# Reading a nanobody interface with a CBS domain-containing protein

The starting design is a 116-residue nanobody (VHH) that sets all three of its CDR loops against a CBS domain-containing protein from Gammaproteobacteria. The structures and the effects of every sequence change are inferred from computer predictions rather than measured.

Target sequence: MQVKEVMTKQPEYLNDDVTIREVANAMRDNGTGFEPLTDGTKVTGVITDRDIAVRAVAEGKSPDDKASSVATGKVLYTFEDESIDDVIQNMANEQVQRLLVLNNAEDKDLVGIVTLGDIADHCKDDELAKKVVSAARHYH

Starting design: QLQLVESGGGLVQAGGSMRLSCAASGTILYLVMGWHRQAPGKQRELVAKIVLSKTSYDDSVKGRFTISRDNTKNTVYLQMNSLKVEDTAVYYCAAKQLGVDEWAYWGQGTQVTVSS

The two are predicted to dock like this:
């Protein structure tokens, strides 16, 4: 089972020139804690609600500052043809439940978002279900 | 910053095998990891790279060398088989972000010497 079979296609994303306020508004309006930043279709960063709290608010940055100034340099991703087994293991190792899905390493086009919930929704066998549960344990 | 430490180099006879290891001080899961080599008087060249499950190799080593990773140990390996005298070089482990041209992190290198 490949990532493209379970991922959410046509992900929402923001231009990488948006402000912290614009990201926070998008998170509120979309009900998300996670926004990809792009310069088109190519990902240039990711910003989370934790990034805003820790790297903006705690450091006294203005909501009018660029969101890219507080985005982490660590972009968590997978490719659309990667196996779900590898994705589950990656989520467990990094203690995350969401990954960006890129088409391939050369083009790096954002083609989806995959969540542990997406994988759980497509879970058809006991071995996969056991891996999903293991990846979810002690997650915050 | 991320530190990379190579090990496993040494002297080996032509036709032999050797496995290099690169231990990282932190997670390498989302990095492009690569092995480079530099023979005396030559430019450093990329030999193999890996990102997630995707690997690529220089033509001169394809079929003889295998790059692999163990993400739980933050370690990258280079299995070198059917070694040739031409493989003699200092081998460097390196890492970079996906989409960036420059390799940002380098190990100190490990010498591989293939004797005839």
């Amino acid at each position: 089972m490949q990532v493209k079979e379970v991922m959410t296609k046509q992900p929402e994303y923001l231009n990488d020139d948006v402000t912290i306020r614009e990201v926070a508004n998008a998170m509120r309006d979309n009900g998300t804690g996670f926004e990809p930043l792009t310069d088109g279709t190519k990902v240039t960063g990711v910003i989370t609600d934790r990034d805003i709290a820790v790297r903006a608010v705690a450091e006294g940055k203005s909501p009018d500052d660029k969101a890219s100034s507080v985005a982490t340099g660590k972009v968590l991703y997978t490719f659309e043809d990667e196996s779900i087994d590898d994705v589950i293991q990656n989520m467990a190792n990094e203690q995350v439940q969401r990954l960006l899905v890129l088409n391939n390493a050369e083009d790096k086009d954002l083609v989806g978002i995959v969540t542990l919930g997406d994988i759980a929704d497509h879970c058809k066998d006991d071995e996969l279900a056991k891996k999903v549960v293991s990846a979810a344990r002690h997650y915050h | 910053q991320l530190q990379l430490v190579e090990s496993g180099g040494g002297l080996v006879q032509a036709g032999g095998s050797m496995r290099l290891s690169c231990a990282a001080s932190g997670t390498i899961l989302y990095l492009v990891m690569g092995w480079h080599r530099q023979a005396p008087g030559k430019q450093r060249e990329l030999v193999a790279k890996i990102v997630l499950s995707k690997t690529s190799y220089d033509d001169s080593v394809k079929g003889r060398f295998t790059i692999s990773r163990d993400n739980t140990k933050n370690t990258v390996y280079l299995q070198m088989n059917s070694l040739k005298v031409e493989d003699t070089a200092v081998y460097y482990c390196a890492a970079k972000q996906l989409g960036v041209d420059e390799w940002a992190y380098w190990g100190q290198g490990t010498q591989v010497t293939v004797s005839s």

Residues are numbered sequentially along each chain, not by an antibody scheme. In the binder's CDR1, T27 hydrogen-bonds to target E94, and L29 rests against target N90 and E94, both in a helix. Binder Y30 lies among target L76, Y77, E94 and L99, with a backbone hydrogen bond to Y77.

In CDR2, binder V51 and L52 cover the target strand from Y77 to F79, while S53 and K54 meet the acidic loop that follows it. In CDR3, binder L98 contacts target Y77, F79, A105 and K108.

Each trial mutates the parent sequence, meaning the best design so far, and is compared with it.

## Trial 1: S53R

Q: Is this binder predicted to be improved by S53R?

A: It appears not; predicted binding worsens sharply. In the parent sequence, the small hydroxyl side chain of binder S53 hydrogen-bonds to target E82. Arginine might seem a natural partner for a glutamate, but the variant cannot be placed reliably on the target. A long side chain may simply not fit where serine does. S53 stays.

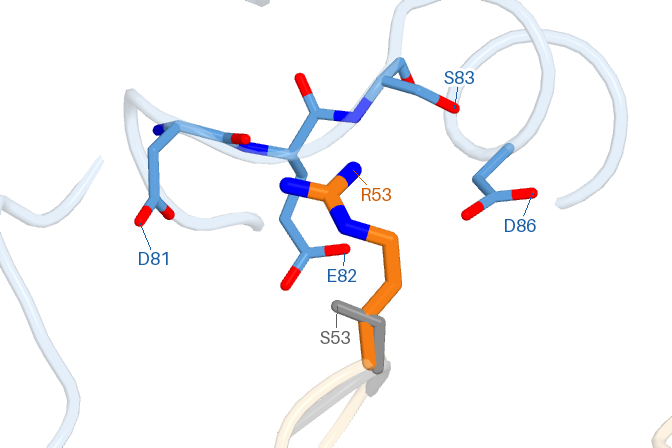
S53R laid onto the parent's pose near target D81, E82, S83 and D86, with the old side chain gray, the new one orange and target residues blue. Here and below, any dashes link polar atoms that lie close in one sampled model; some don't hold up in repeat predictions, and the text doesn't count them.

## Trial 2: V51W

Q: What is the verdict on V51W: a help, a hindrance, or neither for predicted binding?

A: A hindrance, and a large one. Binder V51 in CDR2 sits against the rings of target Y77 and F79. With tryptophan there, no dependable arrangement of the complex emerges. Both residues are hydrophobic, so the likelier problem is the bulk of the indole. V51 is kept.

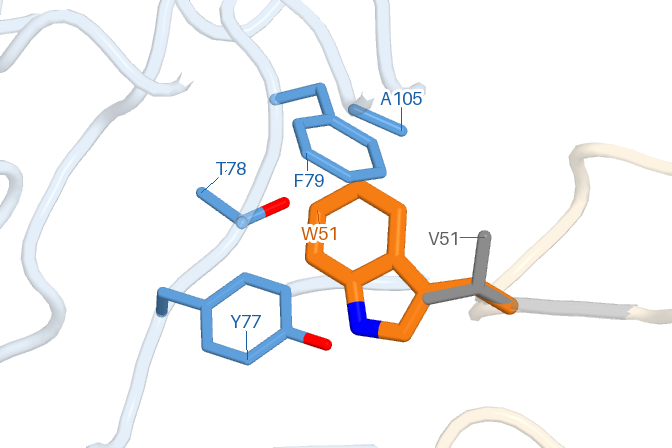
V51W laid onto the parent's pose, with target Y77, T78, F79 and A105.

## Trial 3: Y30I

Q: Does Y30I compromise modelled recognition of the target?

A: Yes, recognition is predicted to be severely compromised. Binder Y30 in CDR1 spans target L76, Y77, E94 and L99, whereas the isoleucine variant has no trustworthy placement. A shorter, beta-branched side chain probably cannot cover the same surface as a flat ring, and it may disturb the backbone hydrogen bond to Y77. The mutation is dropped.

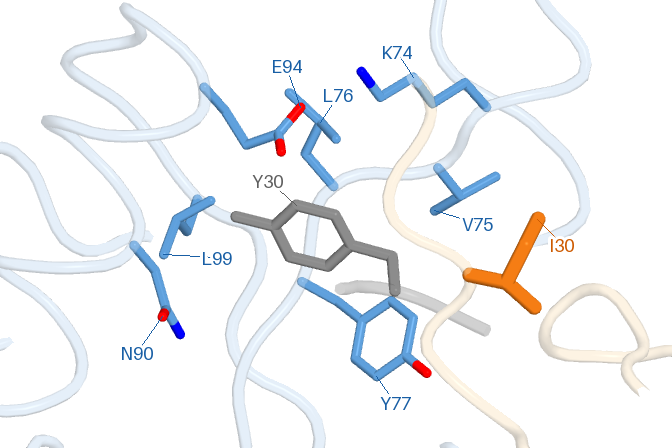
Y30I overlaid on the parent's pose, among target residues including L76, Y77, E94 and L99.

## Trial 4: S53Y

Q: Does S53Y compromise predicted binding relative to the parent sequence?

A: Yes, it compromises it heavily. Tyrosine keeps a hydroxyl, but holds it much farther from the backbone than the serine that bonds to target E82. The binder's position becomes uncertain, as it does with arginine, which suggests that this site has little room. The parent sequence is unchanged.

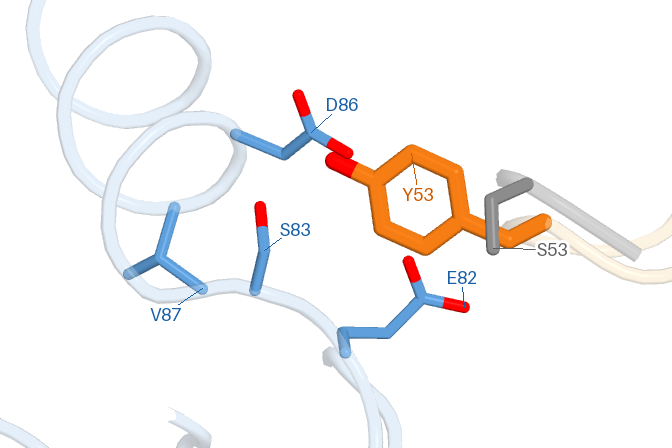
S53Y overlaid on the parent's pose, beside target E82, S83, D86 and V87.

## Trial 5: L52G

Q: Should L52G be considered a predicted gain-of-binding variant?

A: No, it is predicted to lose a great deal of binding. Binder L52 in CDR2 lies across target Y77, T78, F79 and E82, and the glycine variant finds no convincing fit. Removing the side chain takes away nonpolar surface and makes the loop more flexible, either of which could account for the loss. L52 remains.

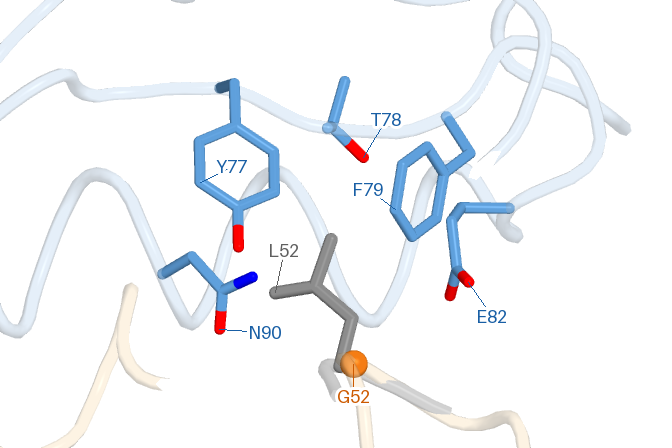
L52G laid onto the parent's pose, with target Y77, T78, F79, E82 and N90.

## Trial 6: V51A and S53D

Q: For the variant with V51A and S53D, in which direction, if any, does predicted binding move?

A: Steeply downward. In the parent sequence, binder V51 contacts target Y77 and F79 and binder S53 bonds to target E82, but the double mutant cannot be positioned with confidence. Alanine offers less surface to the rings, and aspartate puts a negative charge beside a glutamate. Either or both could be responsible, and neither is carried forward.

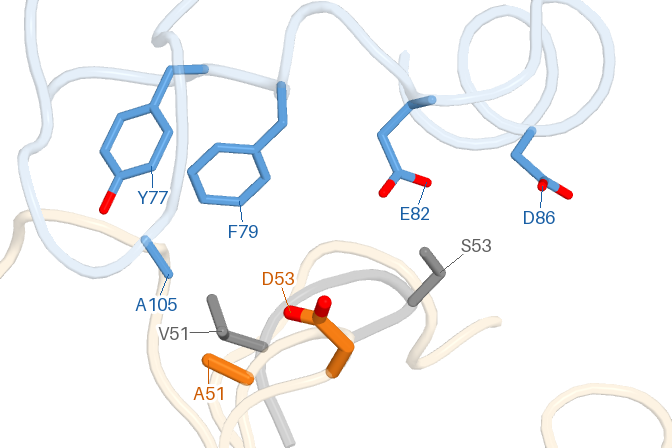
V51A and S53D, with target Y77, F79, E82, D86 and A105.

## Trial 7: Y30L and Q97M

Q: Is this binder predicted to be improved by Y30L together with Q97M?

A: It appears not; computed binding is far worse. Leucine removes the binder ring that lies against target L76, Y77, E94 and L99, while binder Q97 in CDR3 has no consistent target contact to lose. The variant's own contacts are too uncertain to read. The result resembles Y30I, though a role for Q97M cannot be excluded. Both are discarded.

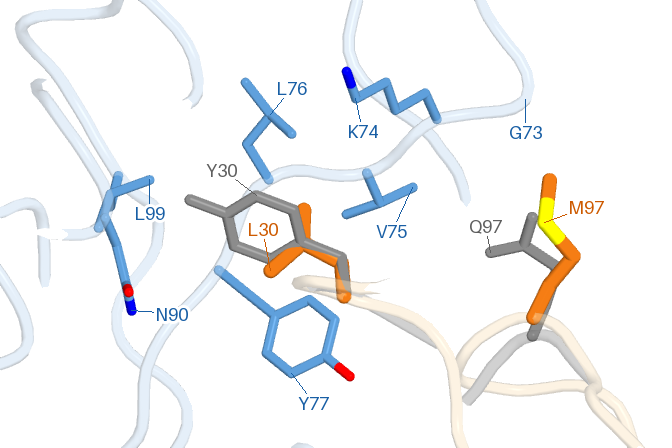
Y30L and Q97M laid onto the parent's pose, with target residues including G73, L76, Y77 and L99.

## Trial 8: L52F

Q: Is L52F expected to be a help, a hindrance, or neither for binding the target?

A: A major hindrance, by the prediction. Binder L52 fits against target Y77, T78, F79 and E82, but phenylalanine leaves the complex without a reliable geometry despite the aromatic neighbours. Since glycine also fares badly, the position seems to need something close to leucine's size and shape. Leucine is retained.

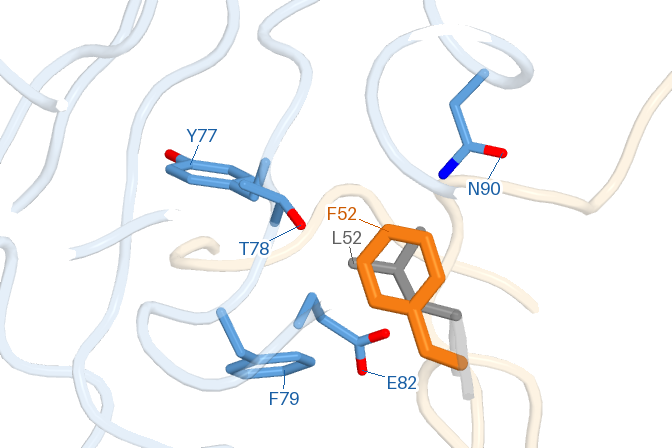
L52F, with target Y77, T78, F79, E82 and N90.

## Trial 9: K54A

Q: Does K54A compromise predicted recognition of the target?

A: Yes, and greatly. Binder K54 in CDR2 lies against target F79 and forms salt bridges with target D81 and E82. Alanine has neither the reach nor the charge to do this, which plausibly explains why the variant settles into no clear position. K54 stays.

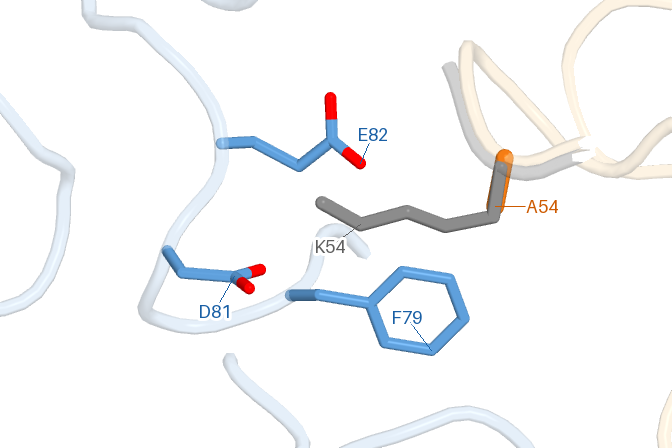
K54A overlaid on the parent's pose, with target F79, D81 and E82.

## Trial 10: G99F

Q: Does G99F compromise computed binding relative to the parent sequence?

A: No, it is a large predicted improvement. Binder G99 in CDR3 only grazes target K108. Phenylalanine reaches target V43, V75 and L102 and also rests against K108. The ring probably buries a hydrophobic patch that glycine leaves uncovered. G99F joins the parent sequence.

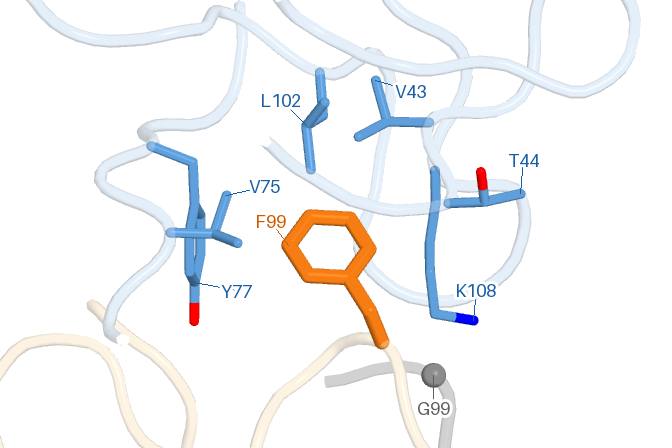
G99F, with target V43, T44, V75, Y77, L102 and K108.

## Trial 11: Y30F

Q: Should Y30F be considered a predicted gain-of-binding variant?

A: Yes, it is predicted to gain binding. Binder F30 keeps tyrosine's contacts with target L76, Y77, E94 and L99, along with the backbone hydrogen bond to Y77, so the contacts alone do not explain the gain. One possibility is that this largely nonpolar site suits the ring but offers the hydroxyl no good partner. Y30F is carried forward alongside G99F.

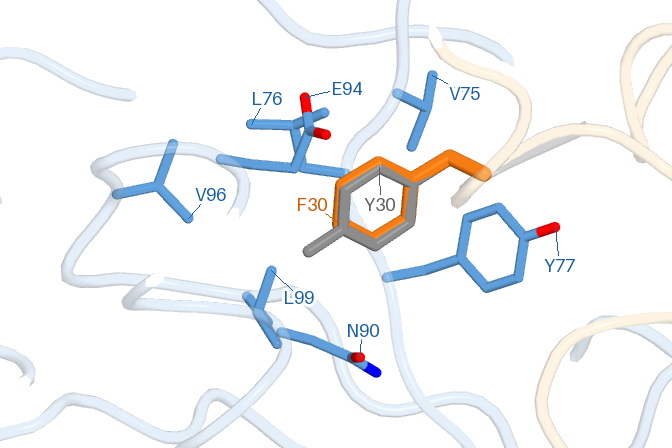
Y30F, among target residues including L76, Y77, E94, V96 and L99.

## Trial 12: S53G

Q: For the S53G variant, what is the direction of any change in predicted binding?

A: Downward: modelled binding deteriorates. In the current parent sequence, binder S53 holds target E82 through both a side-chain and a backbone hydrogen bond. Glycine makes neither and only brushes E82. Being small is apparently not enough here, and serine's hydrogen bonds seem to matter too. S53 is kept.

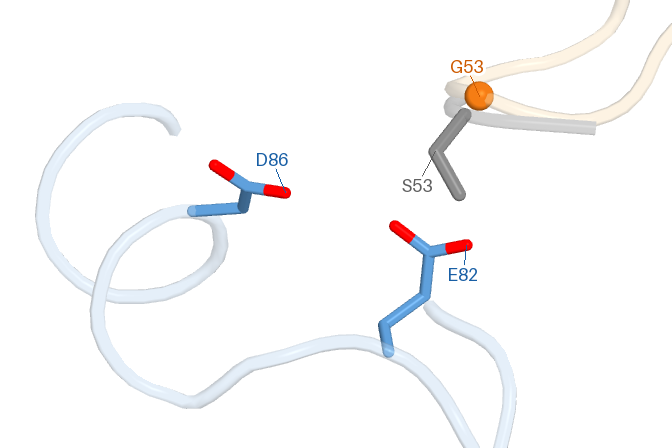
S53G, with target E82 and D86.

## Trial 13: L29Y

Q: Is this binder predicted to be improved by L29Y?

A: It appears not; predicted binding is about the same. Binder Y29 in CDR1 leans on target N90 and E94, just as leucine does. Elsewhere, binder L52 regains contact with target E82, and N71 in the binder's framework forms a hydrogen bond to target N90. These added contacts bring no clear benefit, and the parent sequence keeps L29.

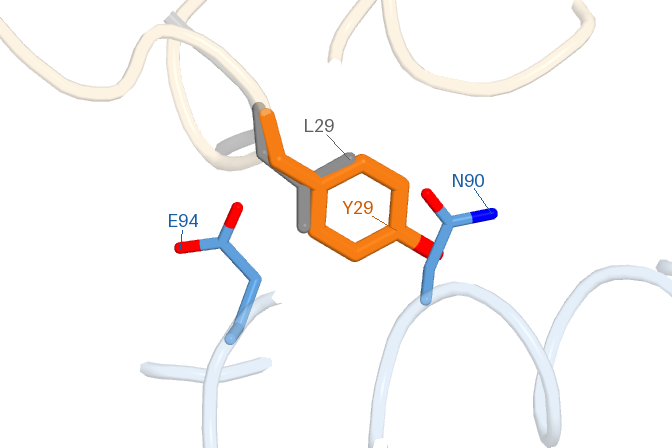
L29Y, with target N90 and E94.

## Trial 14: L29Y and V100D

Q: What is the verdict on L29Y with V100D: a help, a hindrance, or neither for predicted binding?

A: Neither, really. Binder Y29 again takes over leucine's contacts with target N90 and E94, and binder L52 and N71 again pick up target E82 and N90, respectively. Binder position 100 in CDR3 makes no lasting contact as either valine or aspartate, which may be why the new charge is tolerated. The pair is not adopted.

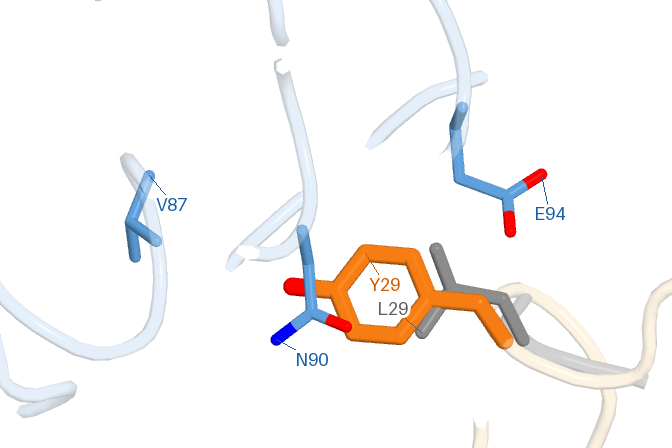
The L29Y mutation of this pair, with target V87, N90 and E94.

## Trial 15: F30M and F99E

Q: Do F30M and F99E together compromise modelled recognition of the target?

A: Yes, recognition is predicted to be compromised. Binder M30 keeps target L76, Y77, E94 and the backbone hydrogen bond, but loses L99 and touches K74 instead. Binder E99 keeps only target V75, giving up V43, L102 and K108. A carboxylate is probably a poor match for that hydrophobic patch, and flexible methionine may fill its site less well than a ring. Their shares of the loss cannot be separated, and both phenylalanines stay.

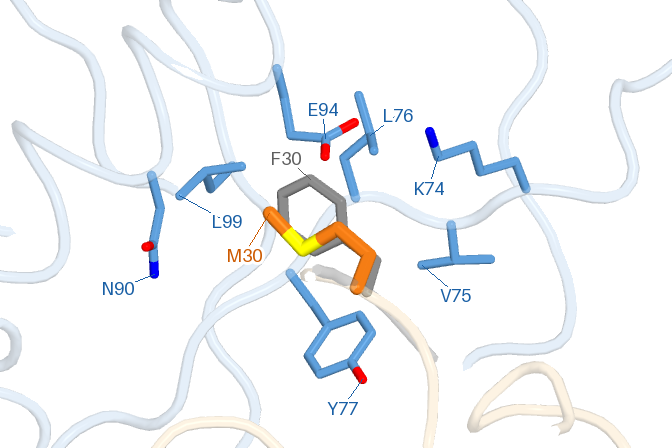
The F30M mutation of this pair, with target residues including K74, L76, Y77, E94 and L99.

## Trial 16: L29Y and Q97D

Q: Do L29Y and Q97D compromise predicted binding relative to the parent sequence?

A: No, the pair is a predicted improvement. Binder Y29 contacts target N90 and E94 as leucine does, and binder position 97 only skims target G73 before and after. Binder L52 and N71 make the added contacts seen with L29Y alone, and binder F99 now also reaches target Y77.

Because L29Y alone is neutral on the same parent sequence, Q97D appears to make the difference, at least alongside Y29. Its own contacts do not explain why, though it may shift CDR3 so that F99 sits better. Both mutations are carried forward.

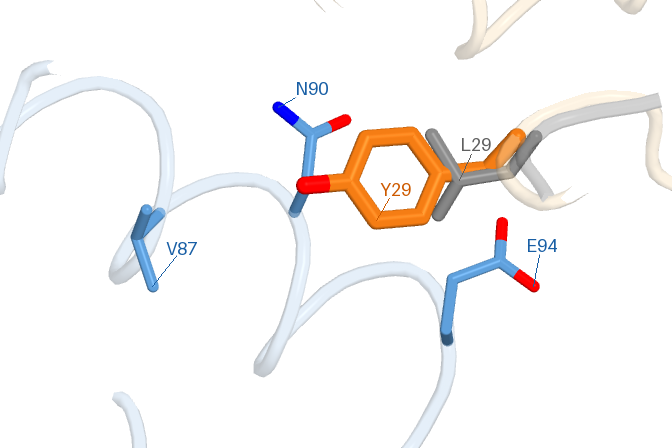
The L29Y mutation of this pair, beside target V87, N90 and E94.

## What this target wants from a binder

The best design overall carries L29Y, Y30F, Q97D and G99F. It is predicted to bind far better than the starting design, and its interface is modelled with confidence.

Final design: QLQLVESGGGLVQAGGSMRLSCAASGTIYFLVMGWHRQAPGKQRELVAKIVLSKTSYDDSVKGRFTISRDNTKNTVYLQMNSLKVEDTAVYYCAAKDLFVDEWAYWGQGTQVTVSS

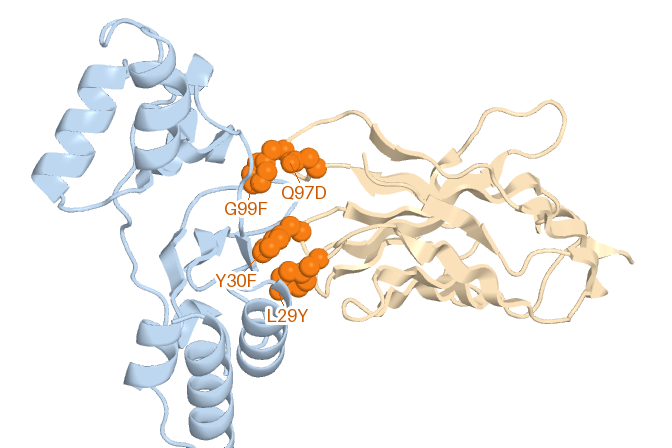
The whole final complex, with the target pale blue, the binder pale orange and the side chains that differ from the start as orange spheres.

The predictions favor hydrophobic cover on and around the target strand from Y77 to F79. Phenylalanine suits binder position 30, against target L76, Y77 and L99. It also suits position 99, where covering target V43, V75 and L102 accompanies the largest gain. Moderately sized aliphatic side chains, valine and leucine, are favored at binder positions 51 and 52. Binder L98 shares this surface, though it is never varied.

At the target's acidic loop, the predictions favor a small hydrogen-bonding serine at binder position 53 and a long, positively charged lysine at 54. Along the target helix, binder T27 and N71, both untested, supply hydrogen bonds, and position 29 accepts leucine or tyrosine. Aspartate at binder position 97 is favored in combination with Y29.

The predictions argue against bulky replacements at binder positions 51 to 53, and against trimming away the side chains at 52 to 54. Every variant without a ring at position 30 fares worse, as does the one with a charge at 99, although most of these carry a second mutation. Overall, they favor leaving CDR2 as it is and meeting the target's nonpolar patches with aromatic rings from CDR1 and CDR3.